Substitutions in a minibinder against an Enterococcus ArsR family regulator

The target is an ArsR family transcriptional regulator from Enterococcus.

Target sequence: MIYWRSIMNVDGNIVSYMQDIFELLSCKTRLKIVLALNDRERSVNQLKSYLKISQSGISHQLAILRKHHLVSFRKNGRTRIYTLSDEHIEDMIRLLTIHAKE

Starting binder sequence: MRFYVDKKATEPVFEEGDVFRYEGERYRVTAYAALFRLKDENGERVYYTQLVLARNLDSGSFVLFVLAFQRDEDGELVLVGVAARELKRR

Here is the predicted structure of the unmutated complex.
């Protein structure tokens, strides 16, 4: 059994970073986008078709996710291909999936 | 401030079945992720993070934790941050 009773060497920068991940994924639309990108990389048009959300809605949420470094893109011709860019997101989704099954 | 994972650590701090106390309540780990080593964008500070899913043994609720550690002068991992989100449904 492990106890830690409130160790008070709190680092505000790392805590803020961790909290931002939770807050950014609290939006249903952003969560759906992150889940779709966890499966594979996708363009805006692919996200629109897969999620049945307007292109402006997808682009808006991708901009927010990108500002916080949770997604990135590369160019393939004139198209932007989005991927997840924070390793915690994949593990968080895996843990949430385990919880949902049990 | 931006952080990036620079490597995956070899051993987790918490594993399935471990029990710990947080804010007066007891939790049992039911699932866990790898321990990651992170650096801030300047490369000056090193942190270790672990995601842990745990069941509150008093309420029965599940909580997703992000735990952050740093090594002290003796090389021991010391908890320096916790973020937690209670999961409301199964």
């Amino acid at each position: 059994m492990i106890y830690w009773r409130s160790i008070m060497n709190v680092d505000g920068n790392i805590v803020s970073y961790m909290q931002d991940i939770f807050e950014l994924l609290s939006c249903k639309t952003r969560l759906k986008i992150v889940l779709a990108l966890n499966d594979r990389e996708r363009s805006v048009n692919q996200l629109k078709s897969y999620l049945k959300i307007s292109q402006s809605g997808i682009s808006h949420q991708l901009a927010i996710l990108r500002k916080h470094h949770l997604v990135s893109f590369r160019k393939n011709g004139r198209t932007r291909i989005y991927t997840l860019s924070d390793e915690h997101i994949e593990d968080m989704i895996r843990l949430l999936t385990i919880h949902a099954k049990e | 401030m931006r952080f990036y994972v620079d490597k995956k650590a070899t051993e987790p701090v918490f594993e399935e079945g471990d029990v710990f106390r947080y804010e007066g309540e007891r939790y049992r780990v039911t699932a866990y992720a790898a321990l990651f080593r992170l650096k801030d964008e300047n490369g000056e500070r090193v942190y270790y993070t672990q995601l842990v899913l745990a069941r509150n043994l008093d309420s029965g609720s599940f909580v997703l934790f992000v735990l952050a550690f740093q090594r002290d002068e003796d090389g021991e991992l010391v908890l320096v941050g916790v973020a937690a989100r209670e999961l409301k449904r199964r």

All structures and binding outcomes here are computed predictions, and none has been checked by experiment.

Round 1. With the starting design as the baseline, p.Tyr47Trp lowers predicted affinity. On binder strand 5, Tyr47 packs against target Asp11 and Ile14 and hydrogen-bonds to Asp11. Tryptophan keeps the packing but not the hydrogen bond, and the backbone pairing of binder Val80 with target Asp11 also disappears. The tyrosine hydroxyl probably helps anchor this target loop, and Tyr47 stays.

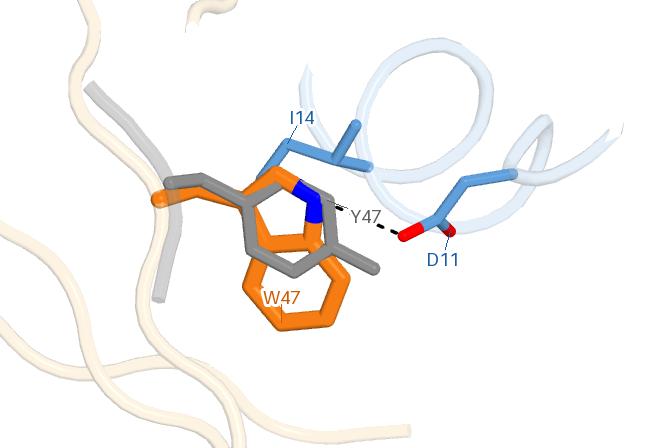
Binder p.Tyr47Trp beside target Asp11 and Ile14, with the old side chain gray, the new one orange and target residues blue. Here and below, any dashes link polar atoms that lie close in one sampled model; the discussion ignores those that don't recur across predictions.

Round 2. If p.Ala31Val, p.Leu53Glu and p.Gly81Asn are tested together, they are expected to come out far behind the best design so far. Binder Ala31 rests on target Ile98, Leu53 on target His99, and Gly81 only grazes target Val15 and Met18. The variant yields no reliable complex, so its contacts cannot be read. A charge replacing leucine or crowding at the glycine could be responsible. None is kept.

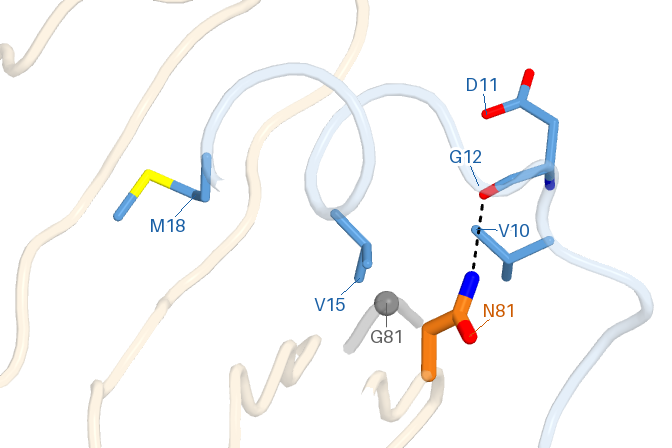
Binder p.Gly81Asn with target Val10, Asp11, Gly12, Val15 and Met18.

Round 3. Predicted affinity after p.Phe3Leu, p.Leu38Thr and p.Arg90Leu stands below that of the best design so far. Leucine at binder position 3 keeps target Ile14 and Tyr17 and adds a backbone hydrogen bond to Tyr17, but loses Asn13. On strand 4, Thr38 gives up leucine's packing against target Tyr17 and scarcely reaches His88. Binder Leu90 gains a firmer contact with target Ala100. Thinner cover around target Asn13 and Tyr17 may outweigh the gains, and the set is dropped.

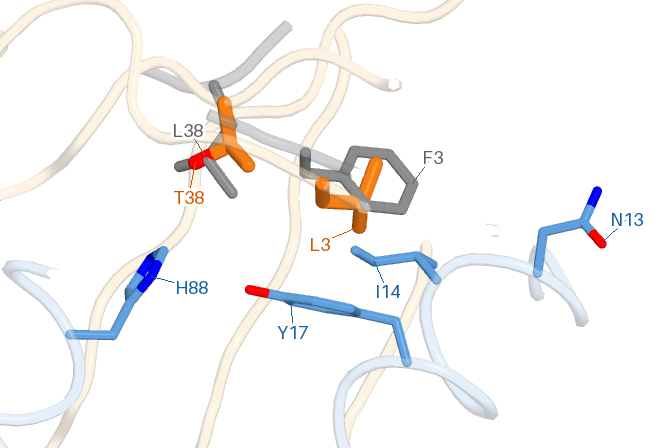
Binder p.Phe3Leu and p.Leu38Thr with target Asn13, Ile14, Tyr17 and His88.

Round 4. On this prediction, p.Val52Trp, p.Gly81Trp and p.Arg90Asn would together make binding much weaker. The original residues only brush the target: Val52 at Leu95, Gly81 at Val15 and Met18, and Arg90 at His99 and Ala100. Again no dependable binding arrangement emerges, and the set is discarded. Rounds 2 and 4 both replace binder Gly81, suggesting that strand 7 has little room there, although neither isolates that substitution.

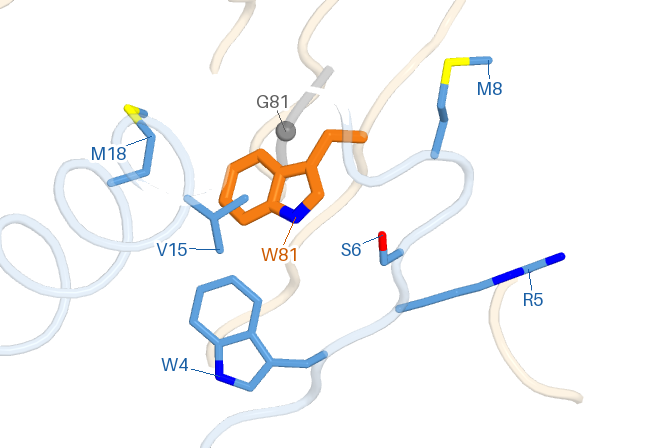
Binder p.Gly81Trp with target Trp4, Arg5, Ser6, Met8, Val15 and Met18.

Round 5. Between the best design so far and the variant with p.Leu51Pro and p.Arg85Met, the better predicted binder is the variant. On binder strand 5, Leu51 touches target His88, Asp91 and Met92, whereas proline keeps only Met92. Met85 retains arginine's packing on target Phe22 but loses its salt bridge to Glu23. Elsewhere, binder Lys8 gains a salt bridge to target Glu87, and binder Val5 reaches target His88. The sheet may settle differently against the helices, but neither substitution can take the credit alone. Both carry forward.

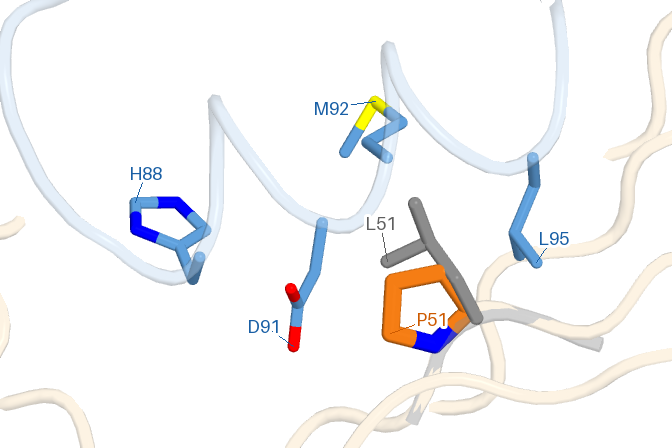
Binder p.Leu51Pro with target His88, Asp91, Met92 and Leu95.

Round 6. The predicted effect of p.Leu64Met on binding, judged against the best design so far, is about neutral. At this strand 6 position, both side chains pack against target Phe22, Leu95 and Leu96. Binder Ala33 also picks up target Leu95. The hydrophobic patch seems to accept either similarly sized nonpolar residue, and Leu64 remains.

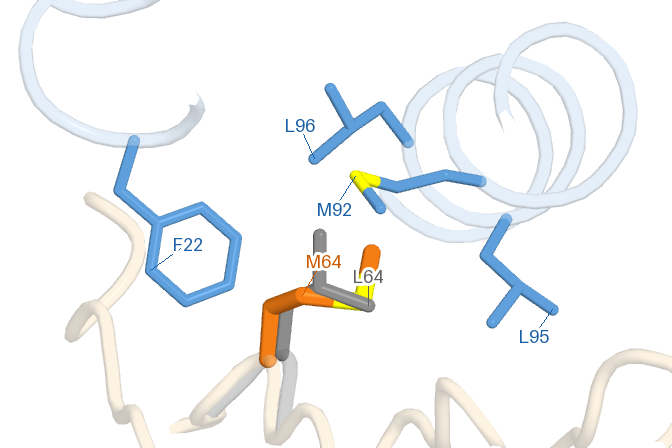
Binder p.Leu64Met with target Phe22, Met92, Leu95 and Leu96.

Round 7. Taking the best design so far as the baseline, p.Leu38Trp is predicted to lower affinity. Binder Leu38 now lies only loosely against target Ile14, Tyr17 and His88. Tryptophan packs against these and Met18, but binder Met1, Phe3 and Thr49 lose their respective contacts with target Asn13, Tyr17 and Ile14. The large ring seems to make its contacts at its neighbors' expense. Leu38 is retained.

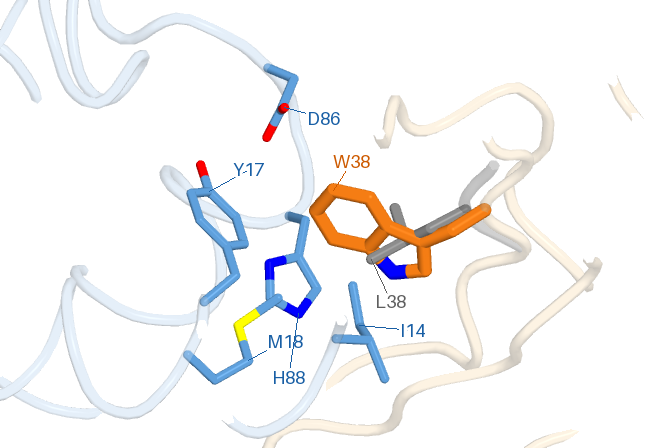
Binder p.Leu38Trp with target Ile14, Tyr17, Met18, Asp86 and His88.

Round 8. If p.Pro12Val, p.Phe36Tyr and p.Met85Ala are tested together, the prediction is that they finish behind the best design so far. Binder position 12 has no lasting target contact with either residue. Tyr36 preserves the packing on target Glu87, His88 and Asp91 and adds hydrogen bonds to Asp91 and the Glu87 backbone. Ala85 still touches target Phe22, while binder Lys8 stops packing on target Glu87. These contacts do not clearly explain the decline, and none of the substitutions is adopted.

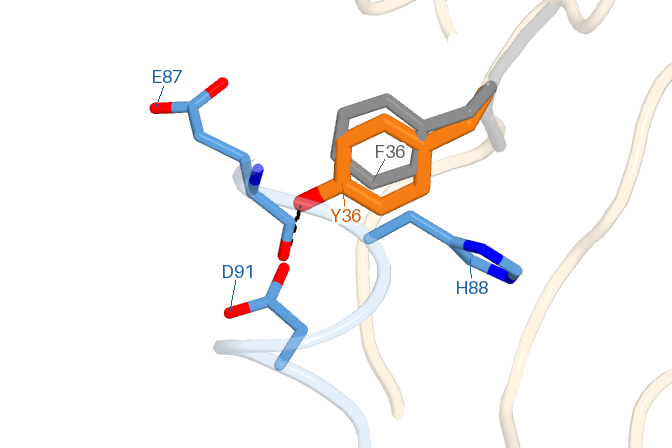
Binder p.Phe36Tyr with target Glu87, His88 and Asp91.

Round 9. Affinity after p.Arg21Glu, p.Tyr32Gln and p.Lys88Pro is computed to stand above that of the best design so far. Binder position 21 stays marginal, near the target's N-terminus. Gln32 loses the backbone hydrogen bond that Tyr32 makes to target Arg94, while neighboring Ala33 gains packing on target Leu95. In the binder's C-terminal loop, Pro88 forms a backbone hydrogen bond to target His99, where lysine has no steady contact. Proline may stiffen the loop in a useful shape, though its contribution is not isolated. All three carry forward.

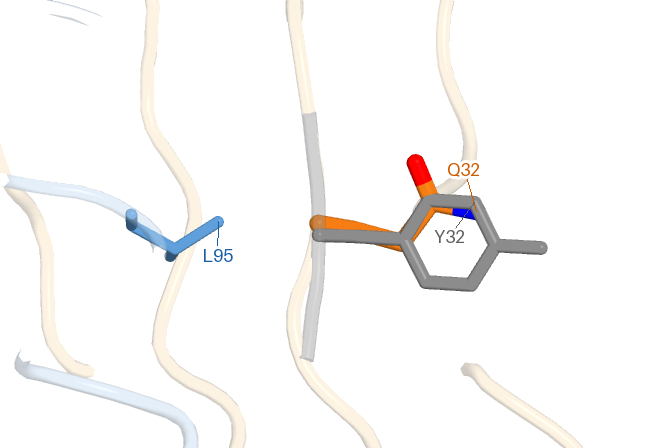
Binder p.Tyr32Gln beside target Leu95.

Round 10. According to the prediction, p.Ala68Phe would make binding much weaker. Alanine on binder strand 6 already meets target Ile14 and Met18, and phenylalanine reaches no new partner. Binder Val80 loses its backbone pairing with target Asp11, and binder Thr49 shifts from target Ile14 to His88. The ring probably wedges apart surfaces that fit closely around a methyl group. Ala68 stays.

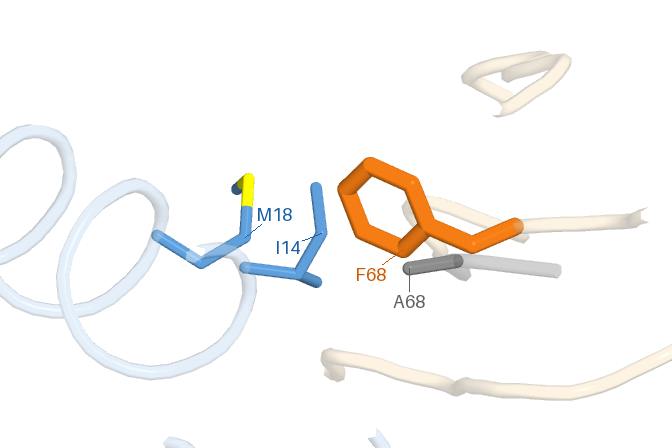
Binder p.Ala68Phe with target Ile14 and Met18.

Round 11. Of the best design so far and the variant with p.Ala33Val and p.Leu79Gly, the better predicted binder is the former, by a wide margin. Val33 touches target Asp91 and Leu95 just as alanine does, but adjacent binder Ala34 loses its backbone hydrogen bond to Asp91. On strand 7, Leu79 packs against target Trp4 and Ile7, which glycine only skims. Crowding in the binder loop and lost hydrophobic cover are both plausible causes. Neither substitution is kept.

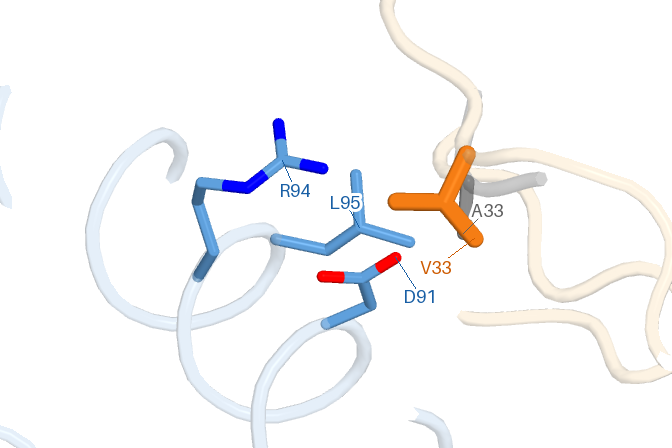
Binder p.Ala33Val with target Asp91, Arg94 and Leu95.

Round 12. The modelled effect of p.Gln32Ser and p.Val80Lys on binding, judged against the best design so far, is a reduction. Ser32 restores the backbone hydrogen bond to target Arg94. Lys80 keeps the backbone pairing with target Asp11 but loses valine's packing on Asn9 and Asp11, and forms no salt bridge in return. A compact, strand-favoring valine may suit this spot better than a flexible cation. The pair is set aside.

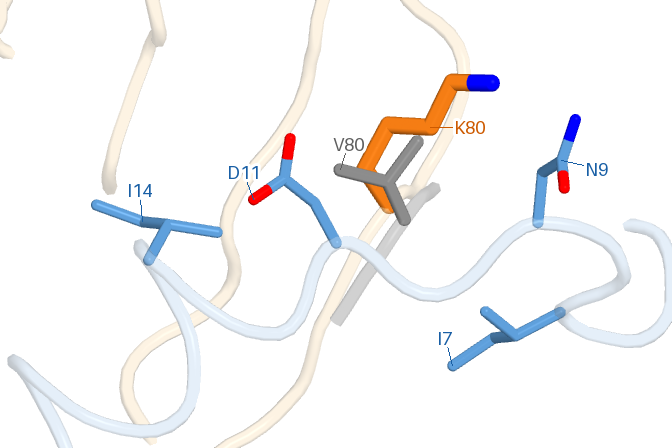
Binder p.Val80Lys with target Ile7, Asn9, Asp11 and Ile14.

Round 13. Against the best design so far, p.Arg2Trp, p.Phe3Leu and p.Ala33Asp together lower predicted affinity. Trp2 packs on target His69 as arginine does, while Leu3 keeps target Tyr17 but loses Asn13 and Ile14. Asp33 gains a salt bridge to target Arg94, yet leaves Leu95 and brings its negative charge close to Asp91. The hydrogen bond from binder Ala34 to target Asp91 and the salt bridge from binder Arg45 to target Asp11 both vanish. Repulsion and reduced packing may each contribute, and the set is dropped.

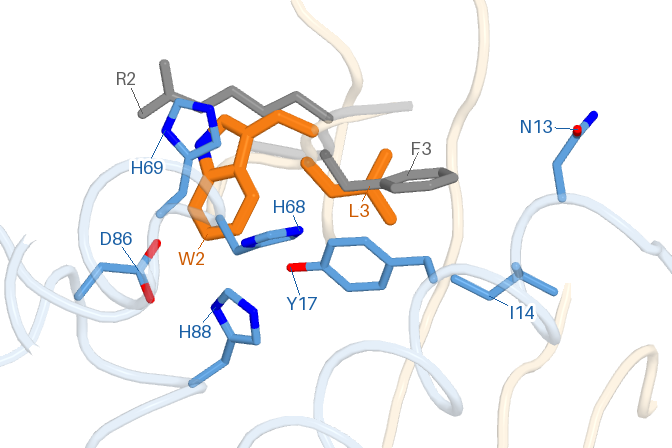
Binder p.Phe3Leu and p.Arg2Trp with target Asn13, Ile14, Tyr17, His68, His69, Asp86 and His88.

Round 14. Tested together, p.Met1Val, p.Ala33Leu and p.Arg45Ala should, by prediction, come out far behind the best design so far. Val1 still meets target Asn13, and Leu33 still meets target Asp91 and Leu95. On strand 5, Ala45 abandons arginine's salt bridge to target Asp11. Binder Val5 also loses target Asp86 and His88, and binder Lys8 its salt bridge to target Glu87. Lost charge pairing is a plausible cause, though bulk at position 33 may matter too. None carries forward.

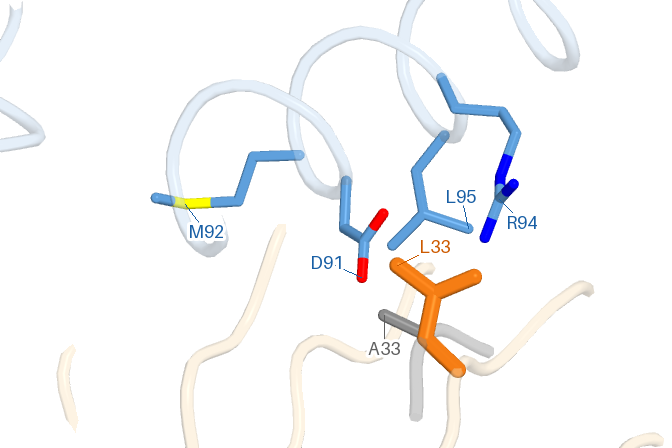
Binder p.Ala33Leu with target Asp91, Met92, Arg94 and Leu95.

Round 15. Expected affinity after p.Phe36Trp and p.Phe65Leu stands roughly level with that of the best design so far. Trp36 keeps the packing on target Glu87, His88 and Asp91 and adds a hydrogen bond to Asp91. Leu65 gives up only a faint contact with target Phe22. Binder Lys8 loses its salt bridge to target Glu87, and binder Ala33 loses target Leu95, so gains and losses may cancel. Both phenylalanines remain.

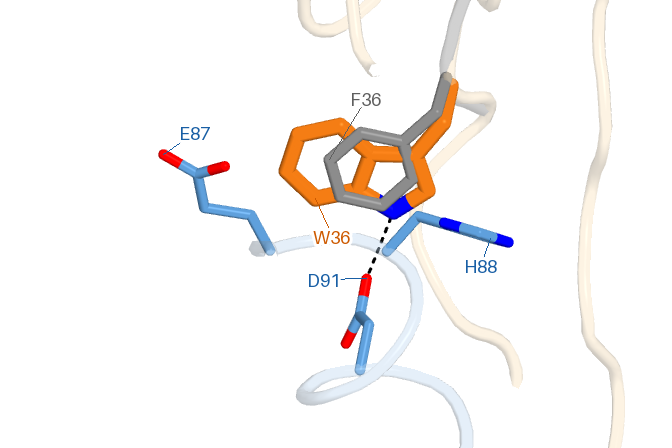
Binder p.Phe36Trp with target Glu87, His88 and Asp91.

Round 16. On this prediction, p.Phe14Leu, p.Phe36Glu and p.Leu87Phe would make binding far weaker. Leu14 loses phenylalanine's contact with target Trp4, while Phe87 keeps leucine's partners, target Leu96 and His99. Glu36 gives up the ring's packing on target Glu87, His88 and Asp91 and places a like charge beside Asp91. Lost aromatic packing and repulsion probably both hurt, though their shares cannot be separated. The set is discarded.

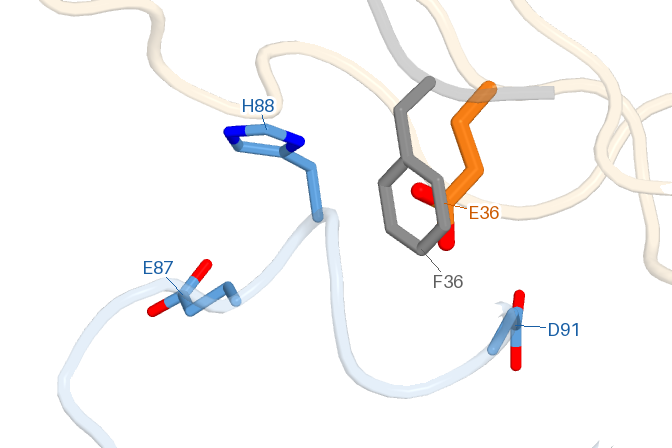
Binder p.Phe36Glu with target Glu87, His88 and Asp91.

Round 17. Of the two, the best design so far and the p.Val66Gln variant, the better predicted binder is the variant. On binder strand 6, glutamine keeps valine's packing against target Met18, Phe22 and Met92 and adds a hydrogen bond to the Met18 backbone. Binder Arg2 also gains a hydrogen bond to target His69, while binder Ala33 and Thr49 lose target Leu95 and Ile14, respectively. Glutamine probably suits this hydrophobic site because its carbon chain packs while its amide finds a partner. It is kept.

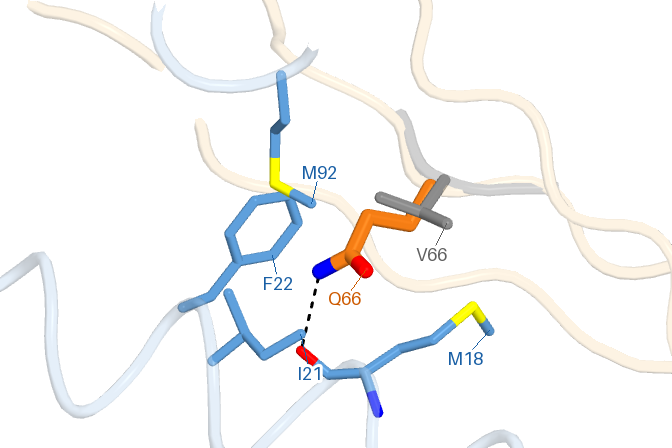
Binder p.Val66Gln with target Met18, Ile21, Phe22 and Met92.

The best design overall carries p.Arg21Glu, p.Tyr32Gln, p.Leu51Pro, p.Val66Gln, p.Arg85Met and p.Lys88Pro. It is predicted to bind far better than the starting design, with a confidently modelled interface.

Final binder sequence: MRFYVDKKATEPVFEEGDVFEYEGERYRVTAQAALFRLKDENGERVYYTQPVLARNLDSGSFVLFQLAFQRDEDGELVLVGVAAMELPRR

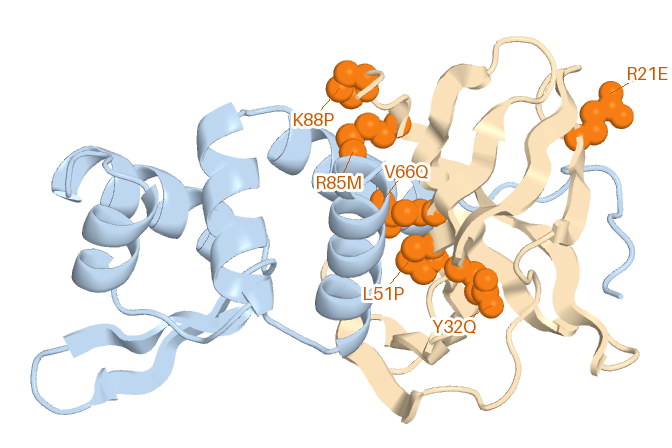
The whole final complex, with the target pale blue, the binder pale orange and side chains that differ from the start as orange spheres.

The predictions favor a binder sheet that fits closely over target Ile14, Met18, Phe22, Met92, Leu95 and Leu96. On the binder, this means a small residue at 68, leucine or methionine at 64, and glutamine at 66 to combine packing with a hydrogen bond to the target backbone. Moderate-sized leucine is preferred to tryptophan at 38. Around target Asp11, the favored arrangement is binder Tyr47 for a hydrogen bond, Arg45 for a salt bridge and Val80 for backbone pairing.

Evidence from grouped substitutions is less certain. It favors an aromatic residue at binder position 36 against target Glu87, His88 and Asp91, Phe3 against target Asn13, Ile14 and Tyr17, and Phe14 and Leu79 over target Trp4. Binder Pro51 with Met85, and Pro88 with Glu21 and Gln32, are supported only as sets. The predictions argue against acidic side chains near target Asp91 and against added bulk at binder Ala68, and probably at Ala33 and Gly81. They give little reward to new contacts that displace existing ones.